Q: The target is the co-chaperone DjlA N-terminal domain-containing protein from Paenibacillaceae: MKEAADAATHPKLYEIRLLICVAQADGYLDDEEMERIFHQVNLDIFTVRERQVFHDDLENAKDPEVLAREVSPYLSVPEKMMLLRKMFKLAALDKDIAKEEISVIYTIGHALDIARSKIEQVESWVIEGISWLKRWDSIIGSESSVKDKNITY

The starting minibinder is: MSSSGLSKEEILAALKKLDKDNDKALDEMIDKIKEFVDSLGPDSGDYRDMFDVAKAHKGNRRRLRFDFIMFAVFLEQKIAAQ

A model of the two together, with the target as the first chain:
């Protein structure tokens, strides 16, 4: 029997778990990625037990395909698309974008029953958005827009 | 309002010092967080739980970073909600 909360009752738990899977894909999860992941949700919605699930996921890598299939019935199509966007944003913070992270995101998107062409559109949208923010930072002589972990685009 | 003045930025800055293998900085950060949690008294709630979990894994730097970054974000969110 699963130790963690049911995907049906708390799909936000699975959102964080899947983001951890993406960030761990190349075997390295840095402080900036951890901070970004925790900003995706109000941490107060989780119990102590549910937060222990995140600890276990850090120490014992889980299969992202399995997690995605478990949560898929409880997410709407817009929610699935927004989750993919978060994953690509997380991956794009790494200046050396790892093929492993992108591969995991596509595996998750497929397991969520999202057509590959739609997954590609979300990836392109995120990359274009980062370029757009970089243009503004160049105009003002700062990197604040690209580095703001709370900016949604 | 934080009575001790602890902030997310202070915790993150202290974690960067751990990259330099500085055990004194680790102990100072733990003491500062403990002082903050103690100052909350009966209002410490989830702060105490998260601190205790993090401290229990002091010997595992990866786990420690994860736990204290989660604490730092939780603190920021609670301050913003005031």
């Amino acid at each position: 029997m699963k130790e963690a909360a049911d995907a049906a009752t708390h799909p936000k738990l699975y959102e964080i778990r899947l983001l951890i899977c993406v960030a761990q894909a190349d075997g390295y999860l840095d402080d900036e990625e951890m901070e970004r992941i925790f900003h995706q949700v109000n941490l107060d919605i989780f119990t102590v037990r549910e937060r222990q699930v995140f600890h276990d996921d850090l120490e014992n890598a889980k299969d992202p395909e399995v997690l995605a299939r478990e949560v898929s019935p409880y997410l709407s199509v817009p929610e699935k698309m927004m989750l993919l966007r978060k994953m690509f944003k997380l991956a794009a913070l790494d200046k050396d974008i790892a093929k492993e992270e992108i591969s995991v995101i596509y595996t998750i998107g497929h397991a969520l029953d999202i057509a590959r062409s739609k997954i590609e559109q979300v990836e392109s949208w995120v990359i274009e958005g980062i370029s757009w923010l970089k243009r503004w930072d160049s105009i003002i002589g700062s990197e604040s827009s690209v580095k703001d972990k709370n900016i949604t685009y | 309002m934080s009575s001790s003045g602890l902030s997310k930025e202070e915790i993150l800055a202290a974690l960067k010092k751990l990259d330099k293998d500085n055990d004194k900085a680790l102990d100072e950060m733990i003491d500062k967080i403990k002082e903050f949690v103690d100052s909350l008294g009966p209002d410490s709630g989830d702060y105490r739980d998260m601190f205790d979990v993090a401290k229990a894994h002091k010997g595992n730097r990866r786990r420690l970073r994860f736990d204290f970054i989660m604490f730092a974000v939780f603190l920021e969110q609670k301050i913003a909600a005031q």

A: All structures and binding effects discussed here are predicted, and none has been measured.

Q: What happens when the binder's Lys8 goes to Arg, Phe74 to Leu and Glu76 to Asp?

A: The mutant comes out behind in the prediction. Arg8 keeps the salt bridge to target Glu35 but sits near the like-charged target Lys149. The smaller Leu74 only grazes the target's Leu43 and Asp44, and Asp76 loses the hydrogen bond to its His39. The start remains the working design.

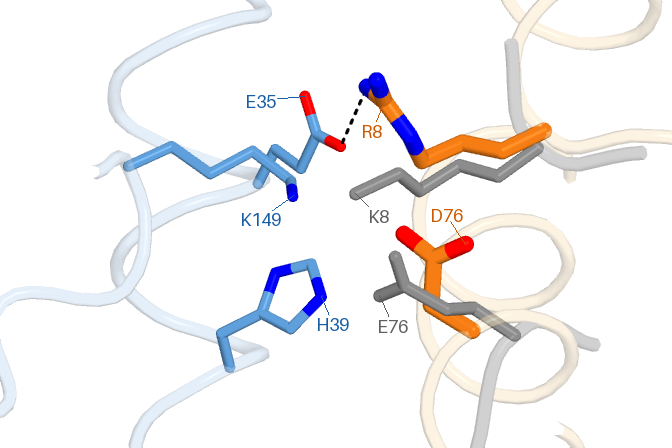
Lys8 to Arg and Glu76 to Asp near target Glu35, His39 and Lys149, with old side chains gray, new ones orange and target residues blue. Only one of the repeated predictions is pictured each time, with dashes for its possible hydrogen bonds; the discussion ignores those that don't recur across predictions.

Q: What about Arg63 to Thr, Ile69 to Lys and Val73 to Ile?

A: That is a large predicted loss, with no reliable binding arrangement. On the binder's fourth helix, Arg63 hydrogen-bonds to target His55, while Ile69 and Val73 flank target Phe38. Lys69 may put a charge against that nonpolar ring.

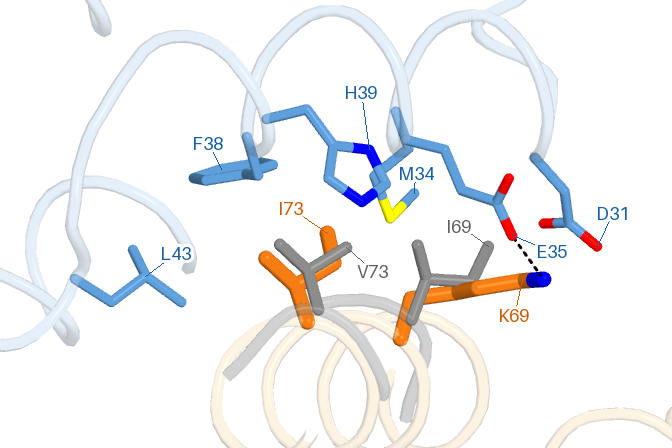
Val73 to Ile and Ile69 to Lys beside target Met34, Phe38 and His39.

Q: And Tyr47 to Val, Arg62 to Lys and Ile69 to Phe?

A: These are predicted to be strongly deleterious, leaving the binder's placement uncertain. Tyr47 has no lasting target contact, and Arg62 rests on target Leu58. A ring at 69 might crowd the target's Met34 and Phe38, though no substitution is tested alone.

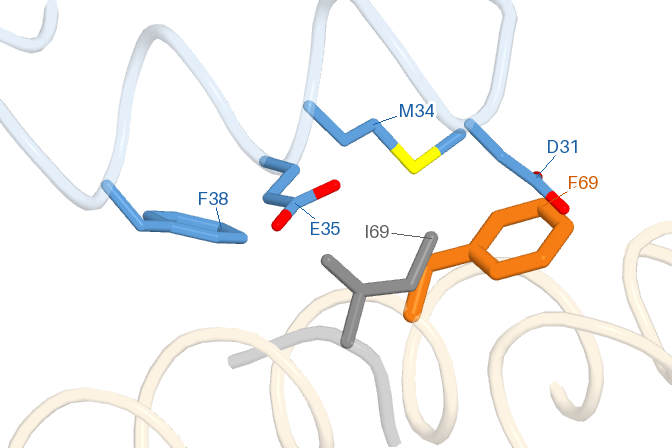
Ile69 to Phe, overlaid on the working design's pose, near target Met34 and Phe38.

Q: How do Lys16 to Arg, Asp46 to Thr and Phe66 to Met fare?

A: They come out ahead in the prediction, and this becomes the working design. Thr46, on the third helix, gives up a salt bridge to target Arg51 but replaces an unfavorable pairing of charges with a hydrogen bond to target Asp44. Flexible Met66 no longer reaches the target's Ile20, yet still fits among its Met34, Phe38, Phe54, His55 and Leu58. Position 16 makes no consistent contact either way.

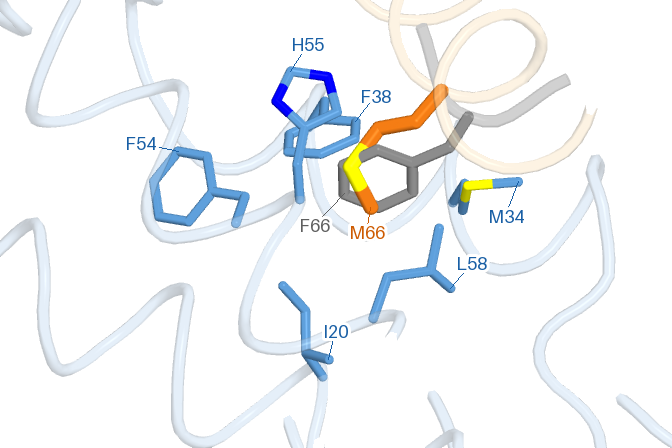
Phe66 to Met among target Ile20, Met34, Phe38, Phe54, His55 and Leu58.

Q: What follows from Leu15 to Lys, Asp67 to Leu and Ile69 to Arg?

A: The mutant is far less likely to bind, by the model, and has no convincing pose. Leu15 only brushes target Asp31. Leu67 cannot make the aspartate's hydrogen bond to target His55, and Arg69 brings bulk and charge beside target Met34; either could hurt.

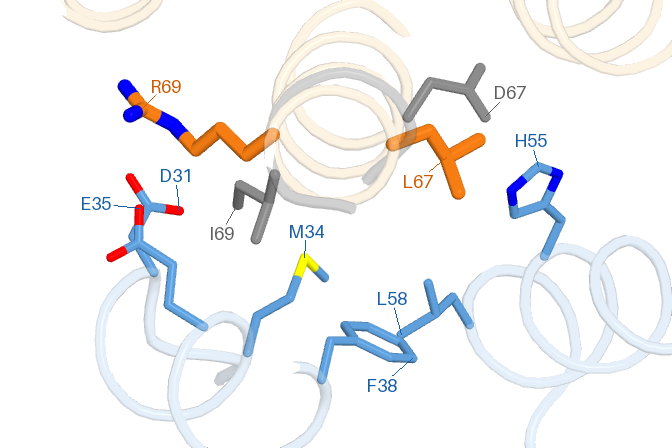
Ile69 to Arg and Asp67 to Leu near target Met34, Phe38 and His55.

Q: Suppose Lys8 goes to Ala, Leu15 to Glu and His57 to Leu?

A: The predicted loss is large, and no dependable complex emerges. Alanine cannot supply Lys8's salt bridge to target Glu35 or its hydrogen bond to target His39. Glu15 might repel target Asp31, and Leu57 replaces a ring lying against target His55.

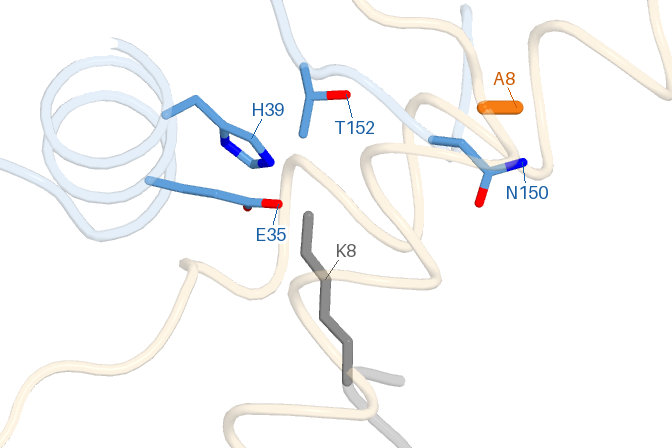
Lys8 to Ala, overlaid on the working design's pose, near target Glu35 and His39.

Q: What about Asp49 to Glu, Met50 to Ile and Leu64 to Val?

A: These are predicted to be beneficial, and all are carried forward. Glu49 still touches target Val48 and adds a salt bridge to target Arg51, plausibly through its longer reach. Ile50 keeps contact with that arginine but leaves target Leu43. Position 64 stays off the interface, while binder Val53 now meets target Gln52.

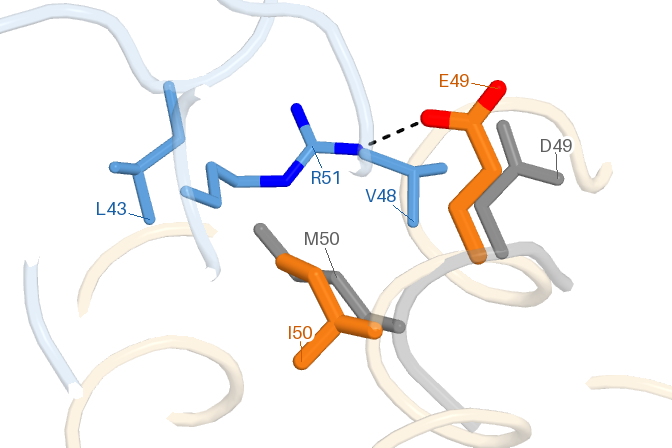
Asp49 to Glu and Met50 to Ile beside target Leu43, Val48 and Arg51.

Q: And Leu15 to Gln, Arg65 to Leu and Ile69 to Val?

A: This mutant falls far behind in the prediction, without a trustworthy pose. Leu65 cannot form the arginine's salt bridge to target Asp31, a possible cause. The other substitutions alter a glancing contact with that aspartate and shorten a side chain against target Met34.

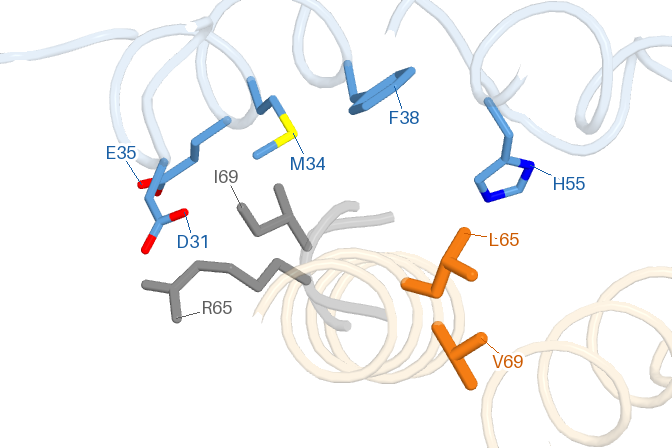
Ile69 to Val and Arg65 to Leu, overlaid on the working design's pose, near target Asp31 and Met34.

Q: How do Arg63 to Leu, Ile69 to Ala and Glu76 to Asp fare?

A: They give a predicted gain and form the new working design. Leu63 loses a salt bridge to target Glu59 but still lies against it and target His55. Ala69 leaves the target's Asp31 and Glu35 and touches its Met34 and Phe38, perhaps letting the helix settle closer. Asp76 hydrogen-bonds to target His39, which it failed to do in the first mutant, so context seems to matter. Binder Arg16 takes over from Lys8 at target Glu35, and binder Lys20 pairs with target Asp31.

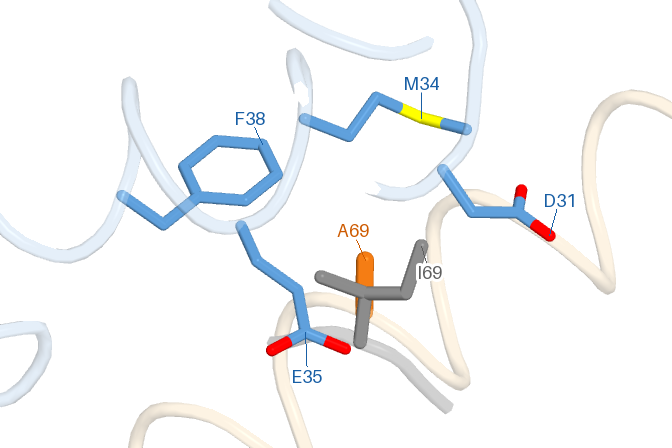
Ile69 to Ala beside target Asp31, Met34, Glu35 and Phe38.

Q: What happens with Met70 to Phe, Asp76 to Glu and Gln77 to His?

A: Binding is much less likely, by the model. Phe70 keeps the target's Phe38, Leu43 and Arg51 but misses its Phe54 and His55, perhaps being too rigid. Glu76 still bonds to target His39 but approaches the like-charged target Glu35. His77 loses the hydrogen bond to the backbone of target Val41.

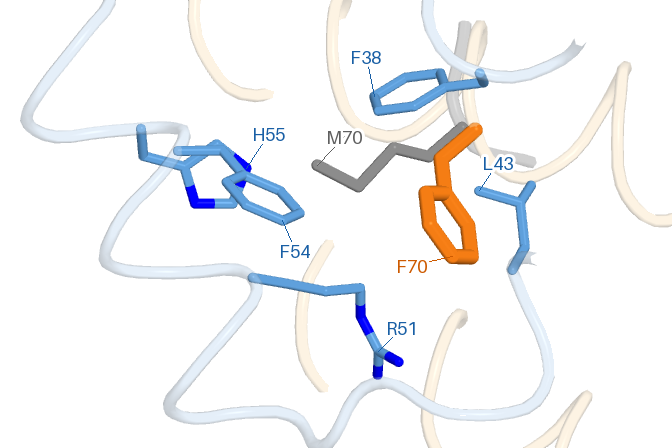
Met70 to Phe among target Phe38, Leu43, Arg51, Phe54 and His55.

Q: What about Glu49 to Gln, Leu63 to Phe and Gln77 to Tyr?

A: They are predicted to be strongly deleterious, with the pose unresolved. Neutral Gln49 cannot form a salt bridge with target Arg51. Rings at 63 and 77 may fit poorly where leucine meets target His55 and glutamine bonds to the target's backbone.

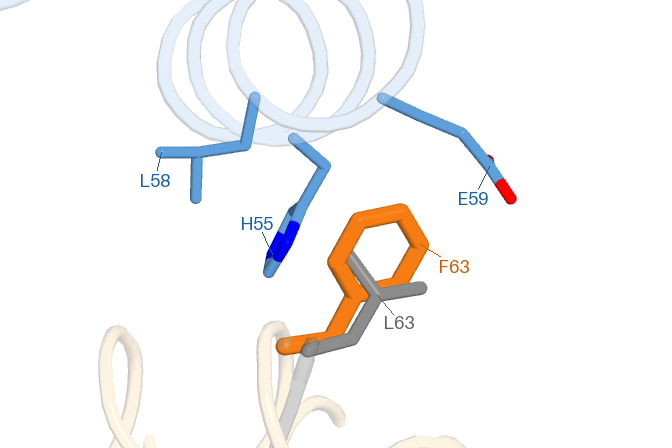
Leu63 to Phe near target His55, Leu58 and Glu59.

Q: And Met66 to Leu, Ala72 to Val and Val73 to Ile?

A: The result is a large predicted loss, with no credible docking. Branched Leu66 may suit methionine's hydrophobic pocket poorly. The other substitutions add bulk where Ala72 skims target Glu35 and Val73 meets the target's Glu35, Phe38 and His39.

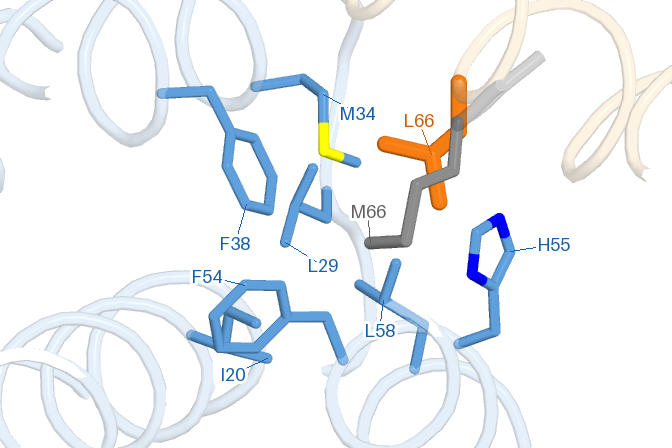
Met66 to Leu among target Met34, Phe38, Phe54 and Leu58.

Q: Suppose Arg65 goes to Tyr, Met66 to Leu and Val73 to Phe?

A: The mutant comes out far behind in the prediction and cannot be placed with confidence. Tyr65 removes the charge paired with target Asp31, and Phe73 may crowd target Phe38. Leu66 recurs, but again in company, so its share is unclear.

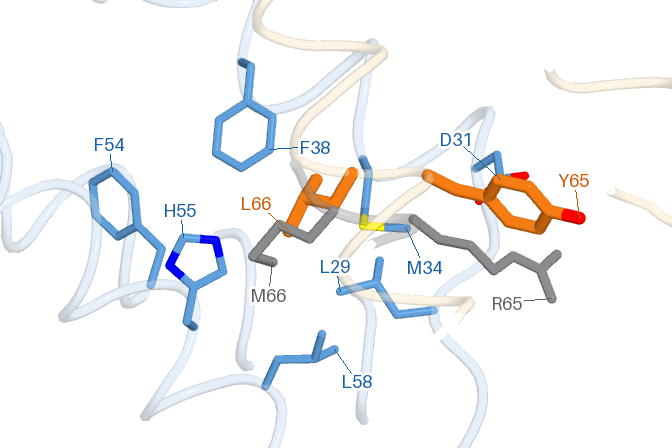
Met66 to Leu and Arg65 to Tyr, overlaid on the working design's pose, near target Asp31, Met34 and Phe38.

Q: How do Val53 to Glu, His57 to Gln and Asp76 to Leu fare?

A: The predicted loss is large, and the binding mode is uncertain. Val53 and His57 lie against the target's Gln52 and His55, and their replacements may pack less well. Leu76 cannot hydrogen-bond to target His39.

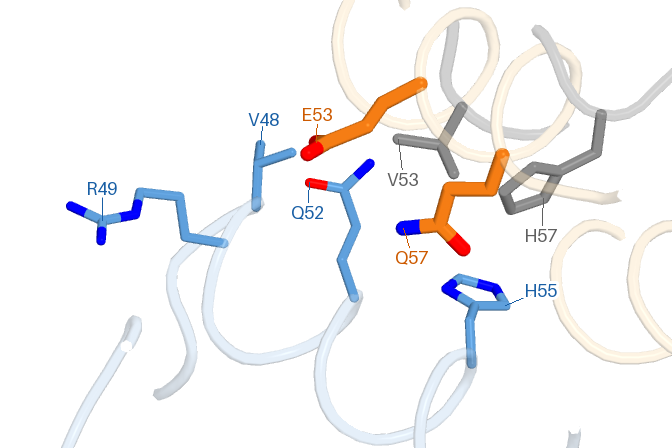
Val53 to Glu and His57 to Gln, overlaid on the working design's pose, near target Gln52 and His55.

Q: What about Val53 to Ala, Leu63 to Lys and Met66 to Phe?

A: This mutant is far less likely to bind, by the model. Ala53 loses target Gln52, and Lys63 touches target Glu59 but leaves target His55. Phe66 reaches the same residues as methionine, so its contacts explain little. Binder Asp67 and Met70 also lose packing against the target's His55 and Phe54, respectively.

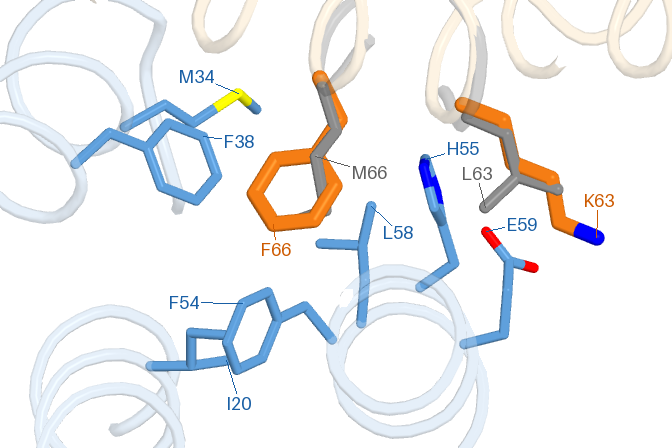
Met66 to Phe and Leu63 to Lys near target Phe38, Phe54, His55 and Glu59.

Q: And Thr46 to Trp, Val53 to Leu and Val73 to Leu?

A: These are predicted to be strongly deleterious, with no settled pose. Trp46 removes the hydroxyl bonded to target Asp44, and the leucines add bulk against the target's Gln52 and Phe38. Every mutant enlarging Val73 falls far behind, suggesting limited room, though other substitutions always accompany it.

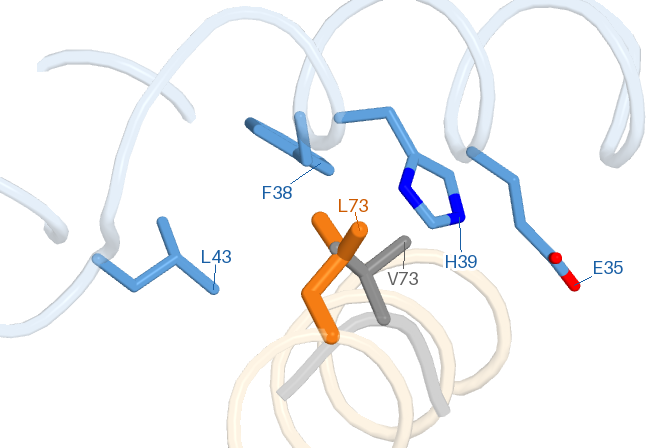
Val73 to Leu, overlaid on the working design's pose, near target Glu35, Phe38, His39 and Leu43.

Q: Which design is best overall?

A: The working design, with Arg16, Thr46, Glu49, Ile50, Leu63, Val64, Met66, Ala69 and Asp76, is far ahead of the start in the prediction and has a confidently modelled interface: MSSSGLSKEEILAALRKLDKDNDKALDEMIDKIKEFVDSLGPDSGTYREIFDVAKAHKGNRRLVRMDFAMFAVFLDQKIAAQ

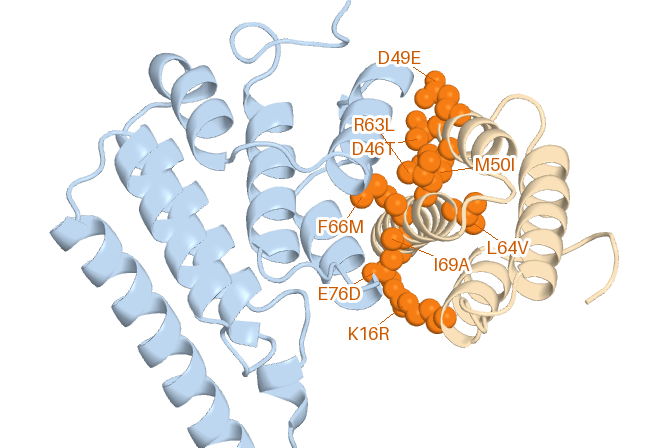
The final complex, with the target pale blue, the binder pale orange and side chains differing from the start as orange spheres.

Q: What does this target want from a binder?

A: The predictions favor a nonpolar core on the fourth helix: flexible methionines at 66 and 70 against the target's Phe38, Phe54 and His55, compact Ala69 and Val73 beside its Phe38, Leu63 on its His55 and Phe74 on its Leu43.

Around that core, they favor complementary charges: binder Lys20 and Arg65 for target Asp31, Arg16 for target Glu35, Lys78 for target Asp44 and Glu49 for target Arg51. Binder Thr46, Asp67, Asp76 and Gln77 supply hydrogen bonds to the target's Asp44, His55, His39 and Val41 backbone, respectively.

They disfavor bulk at 69 and 73, charge at 69, rings at 66 and 70, and losing the polar partners at 65, 67 and 77. Because substitutions always come in groups, each preference remains an inference.